# Redesigning a minibinder against a Mur ligase C-terminal domain protein

The target is a Mur ligase C-terminal domain-containing protein from Paracoccaceae, possibly just one domain of it.

Target sequence: MTQAQWPARMQRLLSGRLVELAGNAELWLDGGHNPAAGEALAAHIATLPKKSTYLICGMLNTKDILGYLKPFSAHVDGLIGVSIPNEINTLSAEETVGKARAAGMHSMAAQTIGNAIQTVIQKDPNARILLCGSLYLAGEILRQNNQPKG

The site combines a largely hydrophobic helical surface with neighbouring strand and loop residues and a polar C-terminal tail. A 92-residue minibinder meets it mainly through helices 1 and 3.

Starting binder sequence: QEESEEEYEERRKAFDEYLDSLMKTFREAEKEAEKNPGMTLKEFKKMLEKKFKKIKKKYGMNYDKEAKMFYNLMLDTALEDFEAEEEEDEDQ

Backbone model:
Amino acid sequence: MTQAQWPARMQRLLSGRLVELAGNAELWLDGGHNPAAGEALAAHIATLPKKSTYLICGMLNTKDILGYLKPFSAHVDGLIGVSIPNEINTLSAEETVGKARAAGMHSMAAQTIGNAIQTVIQKDPNARILLCGSLYLAGEILRQNNQPKG
Amino acid sequence: QEESEEEYEERRKAFDEYLDSLMKTFREAEKEAEKNPGMTLKEFKKMLEKKFKKIKKKYGMNYDKEAKMFYNLMLDTALEDFEAEEEEDEDQ
């Protein structure tokens, strides 16, 4: 068994409607979904300055979600489950929460990406938020984060 | 503020179309890889770059910062997923 060491590809979102909603919280984005990606992301988070860290996660039902999530359990304060809009094979928010709890995380569901962000900032307005679990979710996040009218 | 409502709507529509085109192309590439289980990582990368070439020509690689970010994220993720699945198949 060969495990490639994947560099973390977390991308910081610096402007846009979702960044405005998050206020002082950091928004980071990644599209990975396999266990190797989870390992790399969790390892990278462990090297960052200490602060409350939450996942906002939506995944397809065809992926090894437990394998992806398990590396995070010691490094994050919780996970907010969301569905991936317009994806037939999305896990529901509640299904993702169930898997997150099985992986050892505190978790709750949210109806939208915006509501998930609001949930986290209510807990800690200076949190680090990683929007993760699928390239399809990443695309939807960028669509929703599009720059507001200038 | 200088952007009109019409200019804003056009910018949002163009961004949506770019993302939709990338996602559609990614799904097509996945389906082609499924039809050709002997495809190597090098061949898969070449196929993706060829398919994305049309999209890059239509919208430009610097359409905006987030469009470029998503393109790079998609390419890297697709190649990593292909490599992981290829290794899994070889173990069977």

All structures and binding outcomes here are computed predictions, and none has been checked by experiment. Each mutant is made from the working design, the best binder so far, and compared with it. Substitutions are always in the binder.

1. Is the binder predicted to bind better with p.Glu5Lys and p.Arg11Lys? No, far worse. In helix 1, Glu5 rests against target Lys149, while Arg11 hydrogen-bonds to target Asn146 and the backbone of Gln147 and Pro148. Neither lysine keeps a steady contact. Charge repulsion at position 5 or the loss of arginine's branched hydrogen-bonding group may loosen the hold on the tail, but the effects cannot be separated.

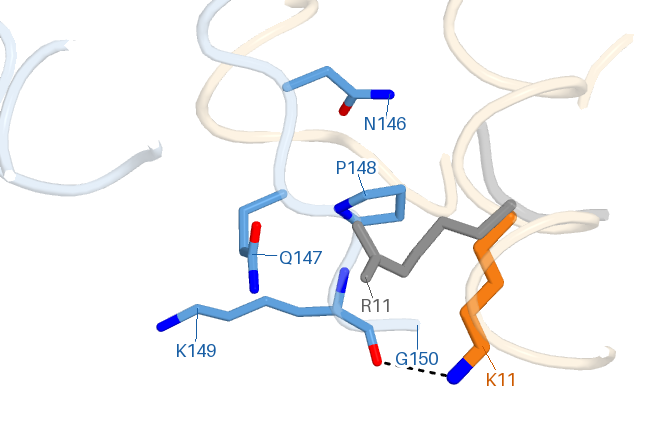
Binder p.Arg11Lys, with the old side chain gray, the new one orange and target residues Asn146 to Gly150 blue. The close-ups each come from a single predicted structure, whose polar contacts are dashed; the text counts only contacts that most of the models share.

2. Does the mutant with p.Gln1Glu and p.Phe70Tyr outperform the working design in predicted binding? No, they perform alike. In helix 3, Tyr70 keeps phenylalanine's packing against target Leu135, Ala138, Gly139 and Leu142, and adds a hydrogen bond to the Leu135 backbone. That bond may only repay the cost of burying a hydroxyl. Binder residue 1 grazes the tail either way, and the starting design stays.

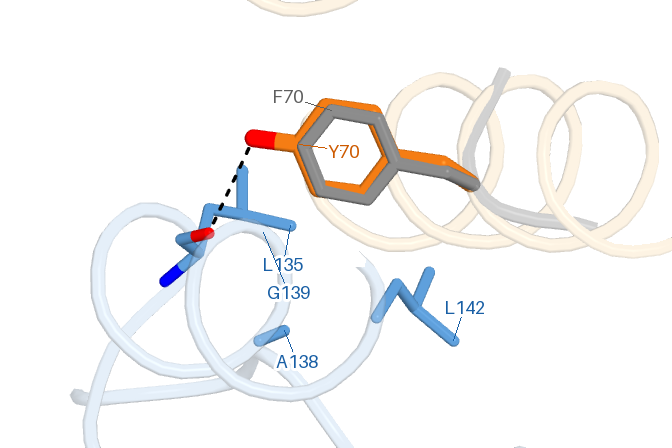
Binder p.Phe70Tyr with target Leu135, Ala138, Gly139 and Leu142.

3. Are p.Leu19Ile and p.Met23Leu together positive, negative or null for predicted affinity? Positive, most likely. In helix 1, Ile19 keeps the contact with target Arg143 and adds Gly139, while Leu23 keeps target Tyr136 and adds Leu135. These branched side chains seem to fit the helical surface more closely, although neither can be credited alone. This mutant becomes the working design.

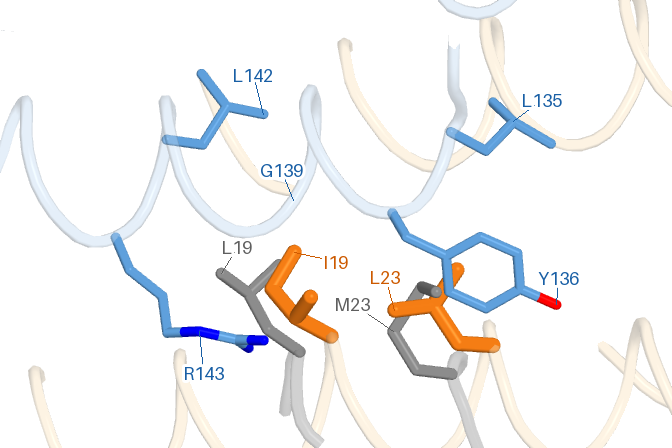
Binder p.Leu19Ile and p.Met23Leu with target Leu135, Tyr136, Gly139 and Arg143.

4. Is it true or false that p.Phe26Tyr with p.Met74Val strengthens modelled binding? True, it improves. In helix 1, Phe26 of the working design touches only target Leu135, whereas Tyr26 also reaches Tyr136. In helix 3, the shorter Val74 preserves methionine's contact with target Leu135. The pair plausibly fits more snugly around this patch, and both substitutions are carried forward.

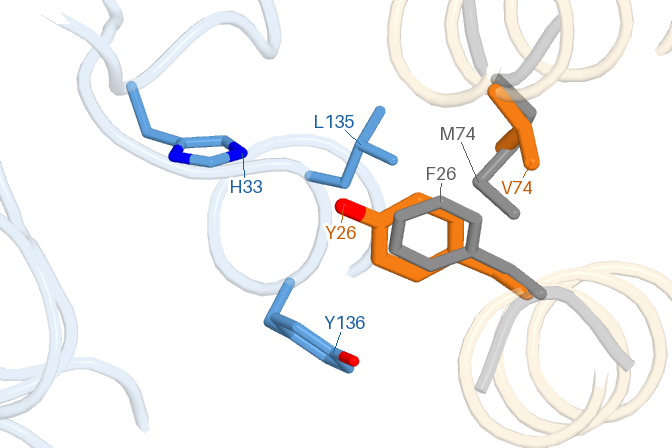
Binder p.Phe26Tyr and p.Met74Val with target His33, Leu135 and Tyr136.

5. If we introduce p.Leu23Phe and p.Thr77Leu, should we expect the binder to improve? No, expect a steep decline. Phe23 still lies against target Leu135 and Tyr136, and Leu77 in helix 3 adds target Gly31 and Gly32 to threonine's contact with Leu135. However, hydrogen bonds to the target's tail disappear. The extra bulk may shift how the binder sits, and the pair is dropped.

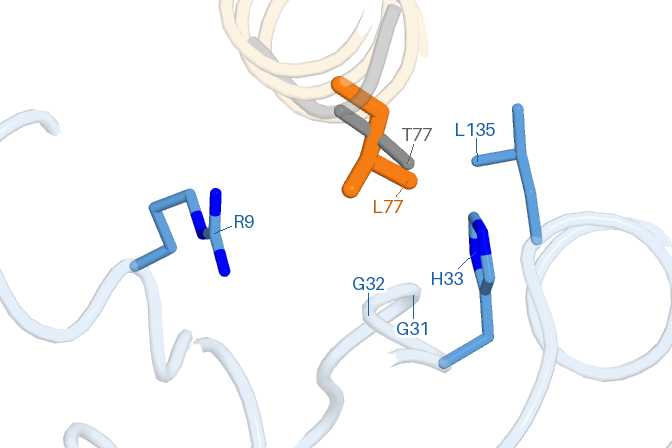
Binder p.Thr77Leu with target Gly31, Gly32 and Leu135.

6. Is binding predicted to be better with p.Tyr8Glu and p.Arg27Glu? No, about the same. In helix 1, Tyr8 hydrogen-bonds to target Asn146 and leans on Pro148 and Lys149, while Glu8 only brushes Pro148. Glu27 gives up arginine's salt bridge to target Glu87 but stays against Tyr136 and hydrogen-bonds to it. Neither original side chain appears essential, though both are retained.

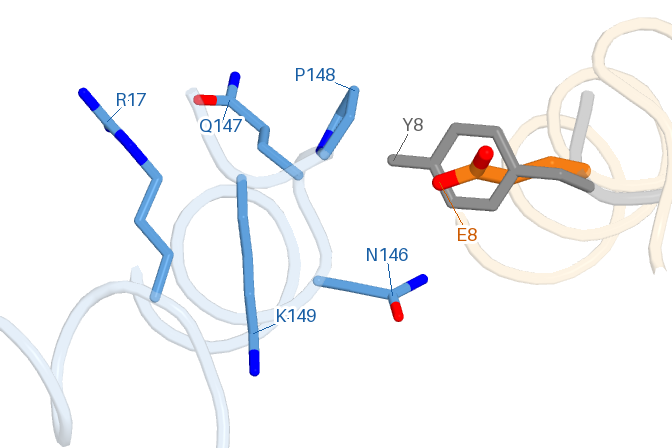
Binder p.Tyr8Glu with target Asn146, Pro148 and Lys149.

7. Does the mutant with p.Gln1Ser and p.Arg12Ile beat the working design in computed binding? No, they perform alike. Binder residue 1 remains at the fringe of the tail. In helix 1, Ile12 touches target Asn146 as arginine does, suggesting that this contact needs no positive charge.

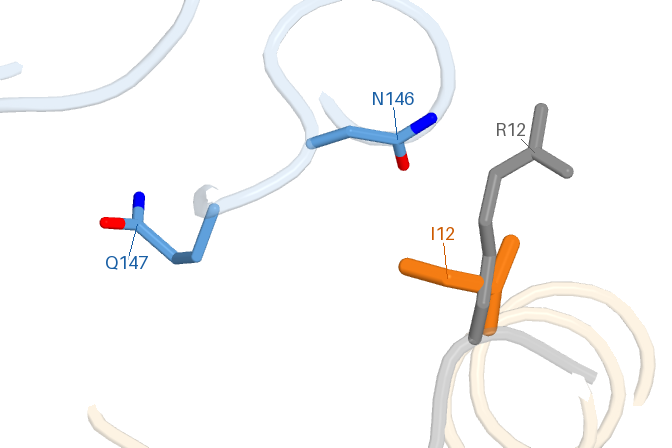
Binder p.Arg12Ile with target Asn146 and Gln147.

8. Would you rate p.Glu66Phe with p.Phe70Met as positive, negative or null for predicted affinity? Null, most likely. In helix 3, Phe66 trades glutamate's hydrogen bonds to target Asn145 and Gln147 for packing against Leu13, while still touching Leu142. Met70 covers target Ala138, Gly139 and Leu142 as phenylalanine does. New hydrophobic contact may offset the lost polar bonds.

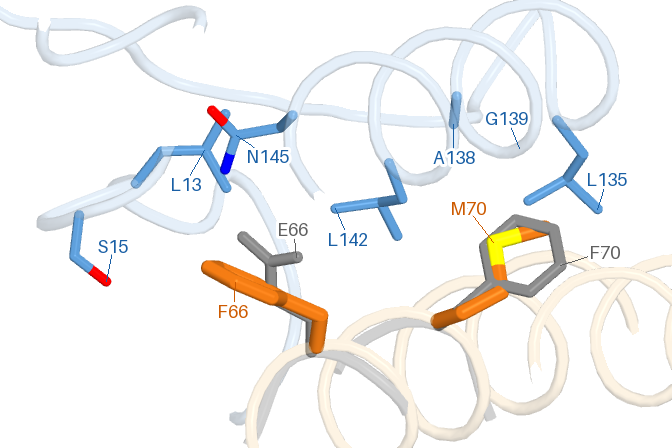
Binder p.Glu66Phe and p.Phe70Met with target Leu13, Ala138, Gly139, Leu142 and Asn145.

9. Is it true that p.Ala67Gly with p.Phe70Met strengthens predicted binding? False; it is essentially unchanged. Binder position 67 in helix 3 has no lasting target contact in either form. Met70 again preserves the packing against target Ala138, Gly139 and Leu142, so this surface seems not to require an aromatic ring.

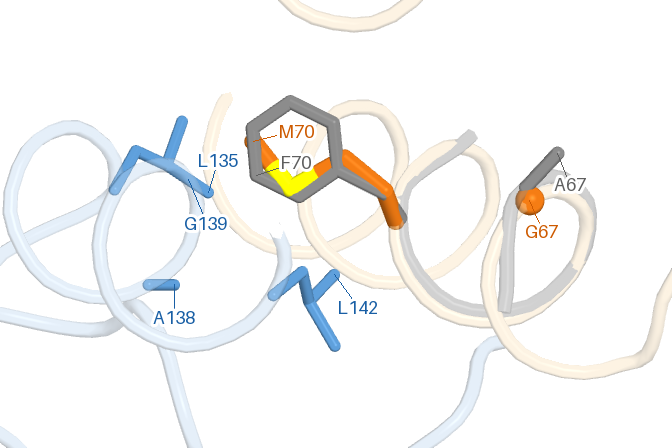
Binder p.Phe70Met and p.Ala67Gly with target Ala138, Gly139 and Leu142.

10. Should we expect improvement from p.Glu49Leu and p.Glu66Phe? No, expect no meaningful change. Position 49, in helix 2, engages the target neither before nor after. Phe66 again exchanges hydrogen bonds to target Asn145 and Gln147 for contact with Leu13, which supports the idea of an even trade.

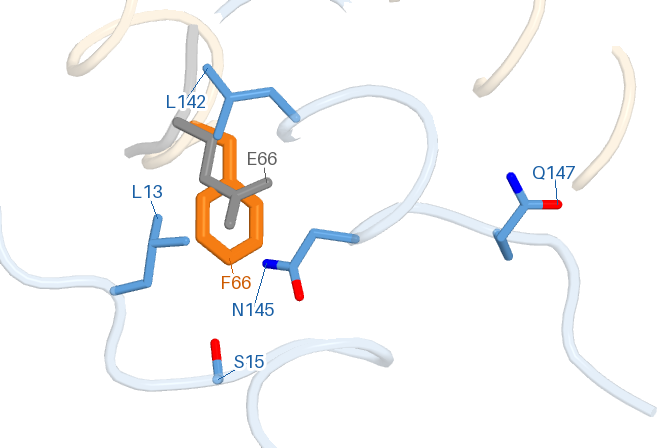
Binder p.Glu66Phe with target Leu13, Leu142, Asn145 and Gln147.

11. Does the modelled binder bind better with p.Tyr8Ile and p.Asp16Leu? No, about the same. Ile8 loses tyrosine's hold on the tail, while Leu16, also in helix 1, stays against target Arg143 without the earlier backbone hydrogen bond. Binder Arg12 and Phe15 pick up tail contacts, which may compensate.

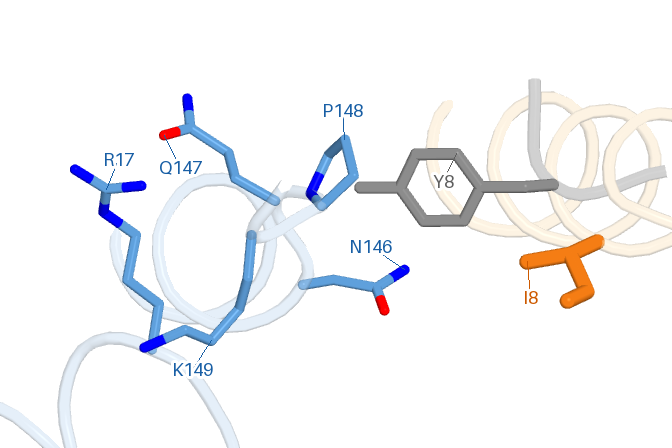
Binder p.Tyr8Ile with target Arg17 and Asn146 to Lys149.

12. Is the mutant with p.Glu2Ser and p.Leu23Phe predicted to outperform the working design at binding? No, it underperforms by a wide margin. Ser2, in the N-terminal loop, loses only a faint contact with target Gly150. Phe23 keeps target Leu135 and Tyr136 and adds Gly139, but contacts along the tail rearrange. Both mutants containing Phe23 fare badly, which suggests that its ring is too bulky here, although it is never tested alone.

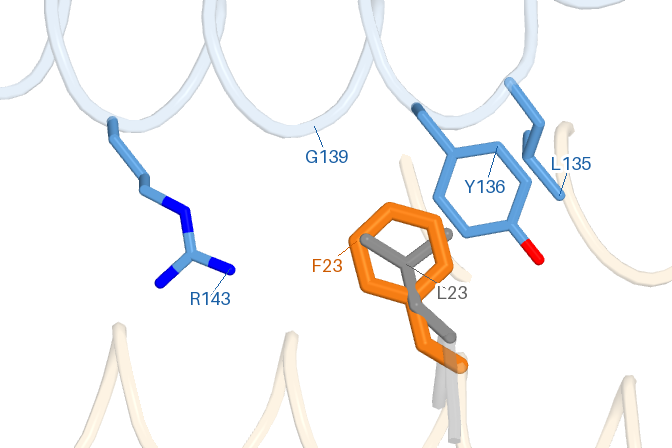
Binder p.Leu23Phe with target Leu135, Tyr136 and Gly139.

13. Is the expected effect of p.Ser4Thr and p.Glu80Gly on affinity positive, negative or null? Null, most likely. Loop residue 4 skims target Lys149 either way. In helix 3, Gly80 gives up glutamate's salt bridge to target Arg9 and most of its contact with Trp6. That bridge may contribute little, or a new one between binder Asp16 and target Arg143 may make up for it.

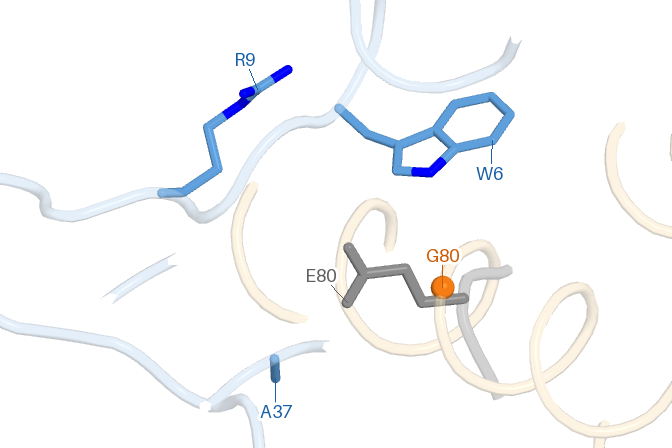
Binder p.Glu80Gly with target Trp6, Arg9 and Ala37.

14. Is it true or false that p.Gln1His with p.Met69Ile tightens computed binding? False; it is essentially unchanged. His1 loses a marginal contact with target Gly150. In helix 3, Ile69 keeps target Gln11 but not Leu13, so methionine's longer reach appears dispensable.

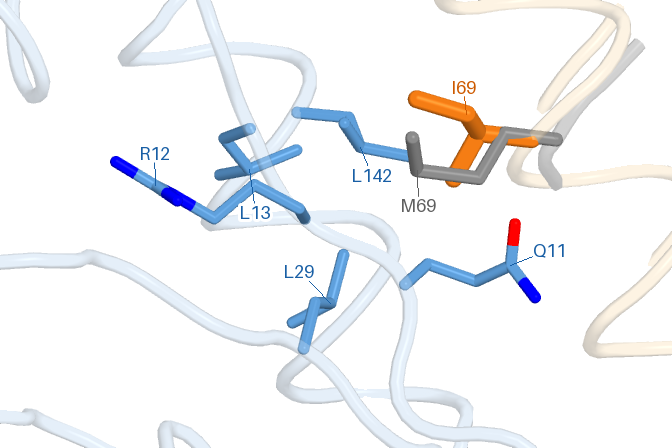
Binder p.Met69Ile with target Gln11, Leu13 and Leu29.

15. If we introduce p.Tyr8Gln and p.Asp16Glu, should we expect a better binder? No, expect no real change. Gln8 lets go of the tail, while the longer Glu16 stays against target Arg143 and hydrogen-bonds to Gln147. As with the other replacements of Tyr8, binder Arg12 and Phe15 gain tail contacts that may cushion the loss.

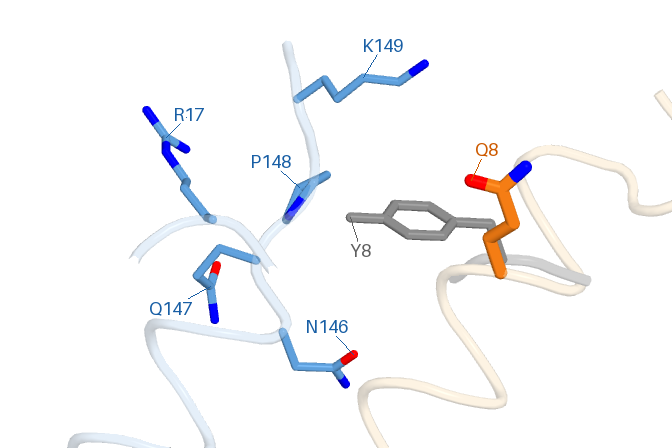
Binder p.Tyr8Gln with target Arg17 and Asn146 to Lys149.

16. Is the binder predicted to bind better with p.Arg27Lys and p.Leu73Phe? No, about the same. Lys27 stays against target Tyr136 but lacks the salt bridge to Glu87. In helix 3, the larger Phe73 adds target Gln11 and Asp30 to leucine's contact with Leu29. The contacts do not reveal whether these changes cancel or each matters little.

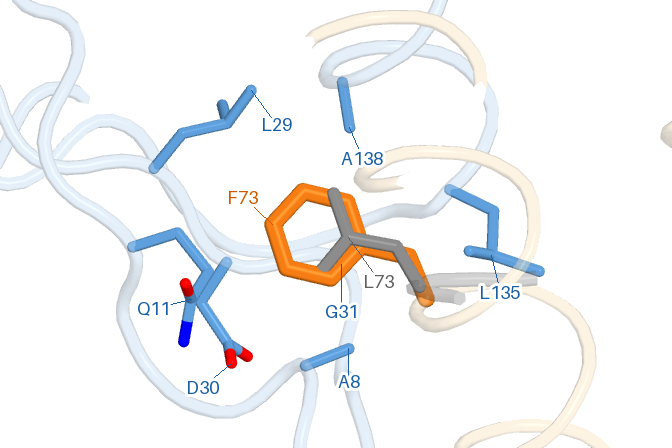
Binder p.Leu73Phe with target Gln11, Leu29 and Asp30.

The best design overall is mutant 4, which carries p.Leu19Ile, p.Met23Leu, p.Phe26Tyr and p.Met74Val. It is predicted to bind better than the starting design, and its interface is modelled with confidence.

Final binder sequence: QEESEEEYEERRKAFDEYIDSLLKTYREAEKEAEKNPGMTLKEFKKMLEKKFKKIKKKYGMNYDKEAKMFYNLVLDTALEDFEAEEEEDEDQ

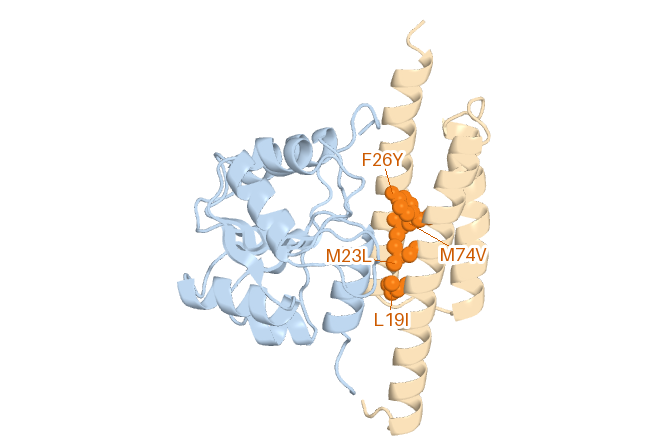
The final complex, with the target pale blue, the binder pale orange and the side chains that differ from the start as orange spheres.

The predictions favor a close hydrophobic fit over target Leu135, Tyr136, Gly139 and Leu142. Binder Ile19 with Leu23, and Tyr26 with Val74, help as pairs, combining branched aliphatic side chains with an aromatic ring. Binder Phe15 and position 70 complete this core, the latter accepting phenylalanine, tyrosine or methionine. Around it, binder Asp20 pairs with target Arg143, and binder Asp81 with target His33 and Asn34, though neither aspartate is varied. Binder positions 8, 12, 16, 27, 66, 69, 73 and 80 tolerate the substitutions tried, without gain. The predictions also favor keeping Glu5 and Arg11 beside the target's tail rather than making both lysine, and avoiding phenylalanine at binder position 23, with or without leucine at 77.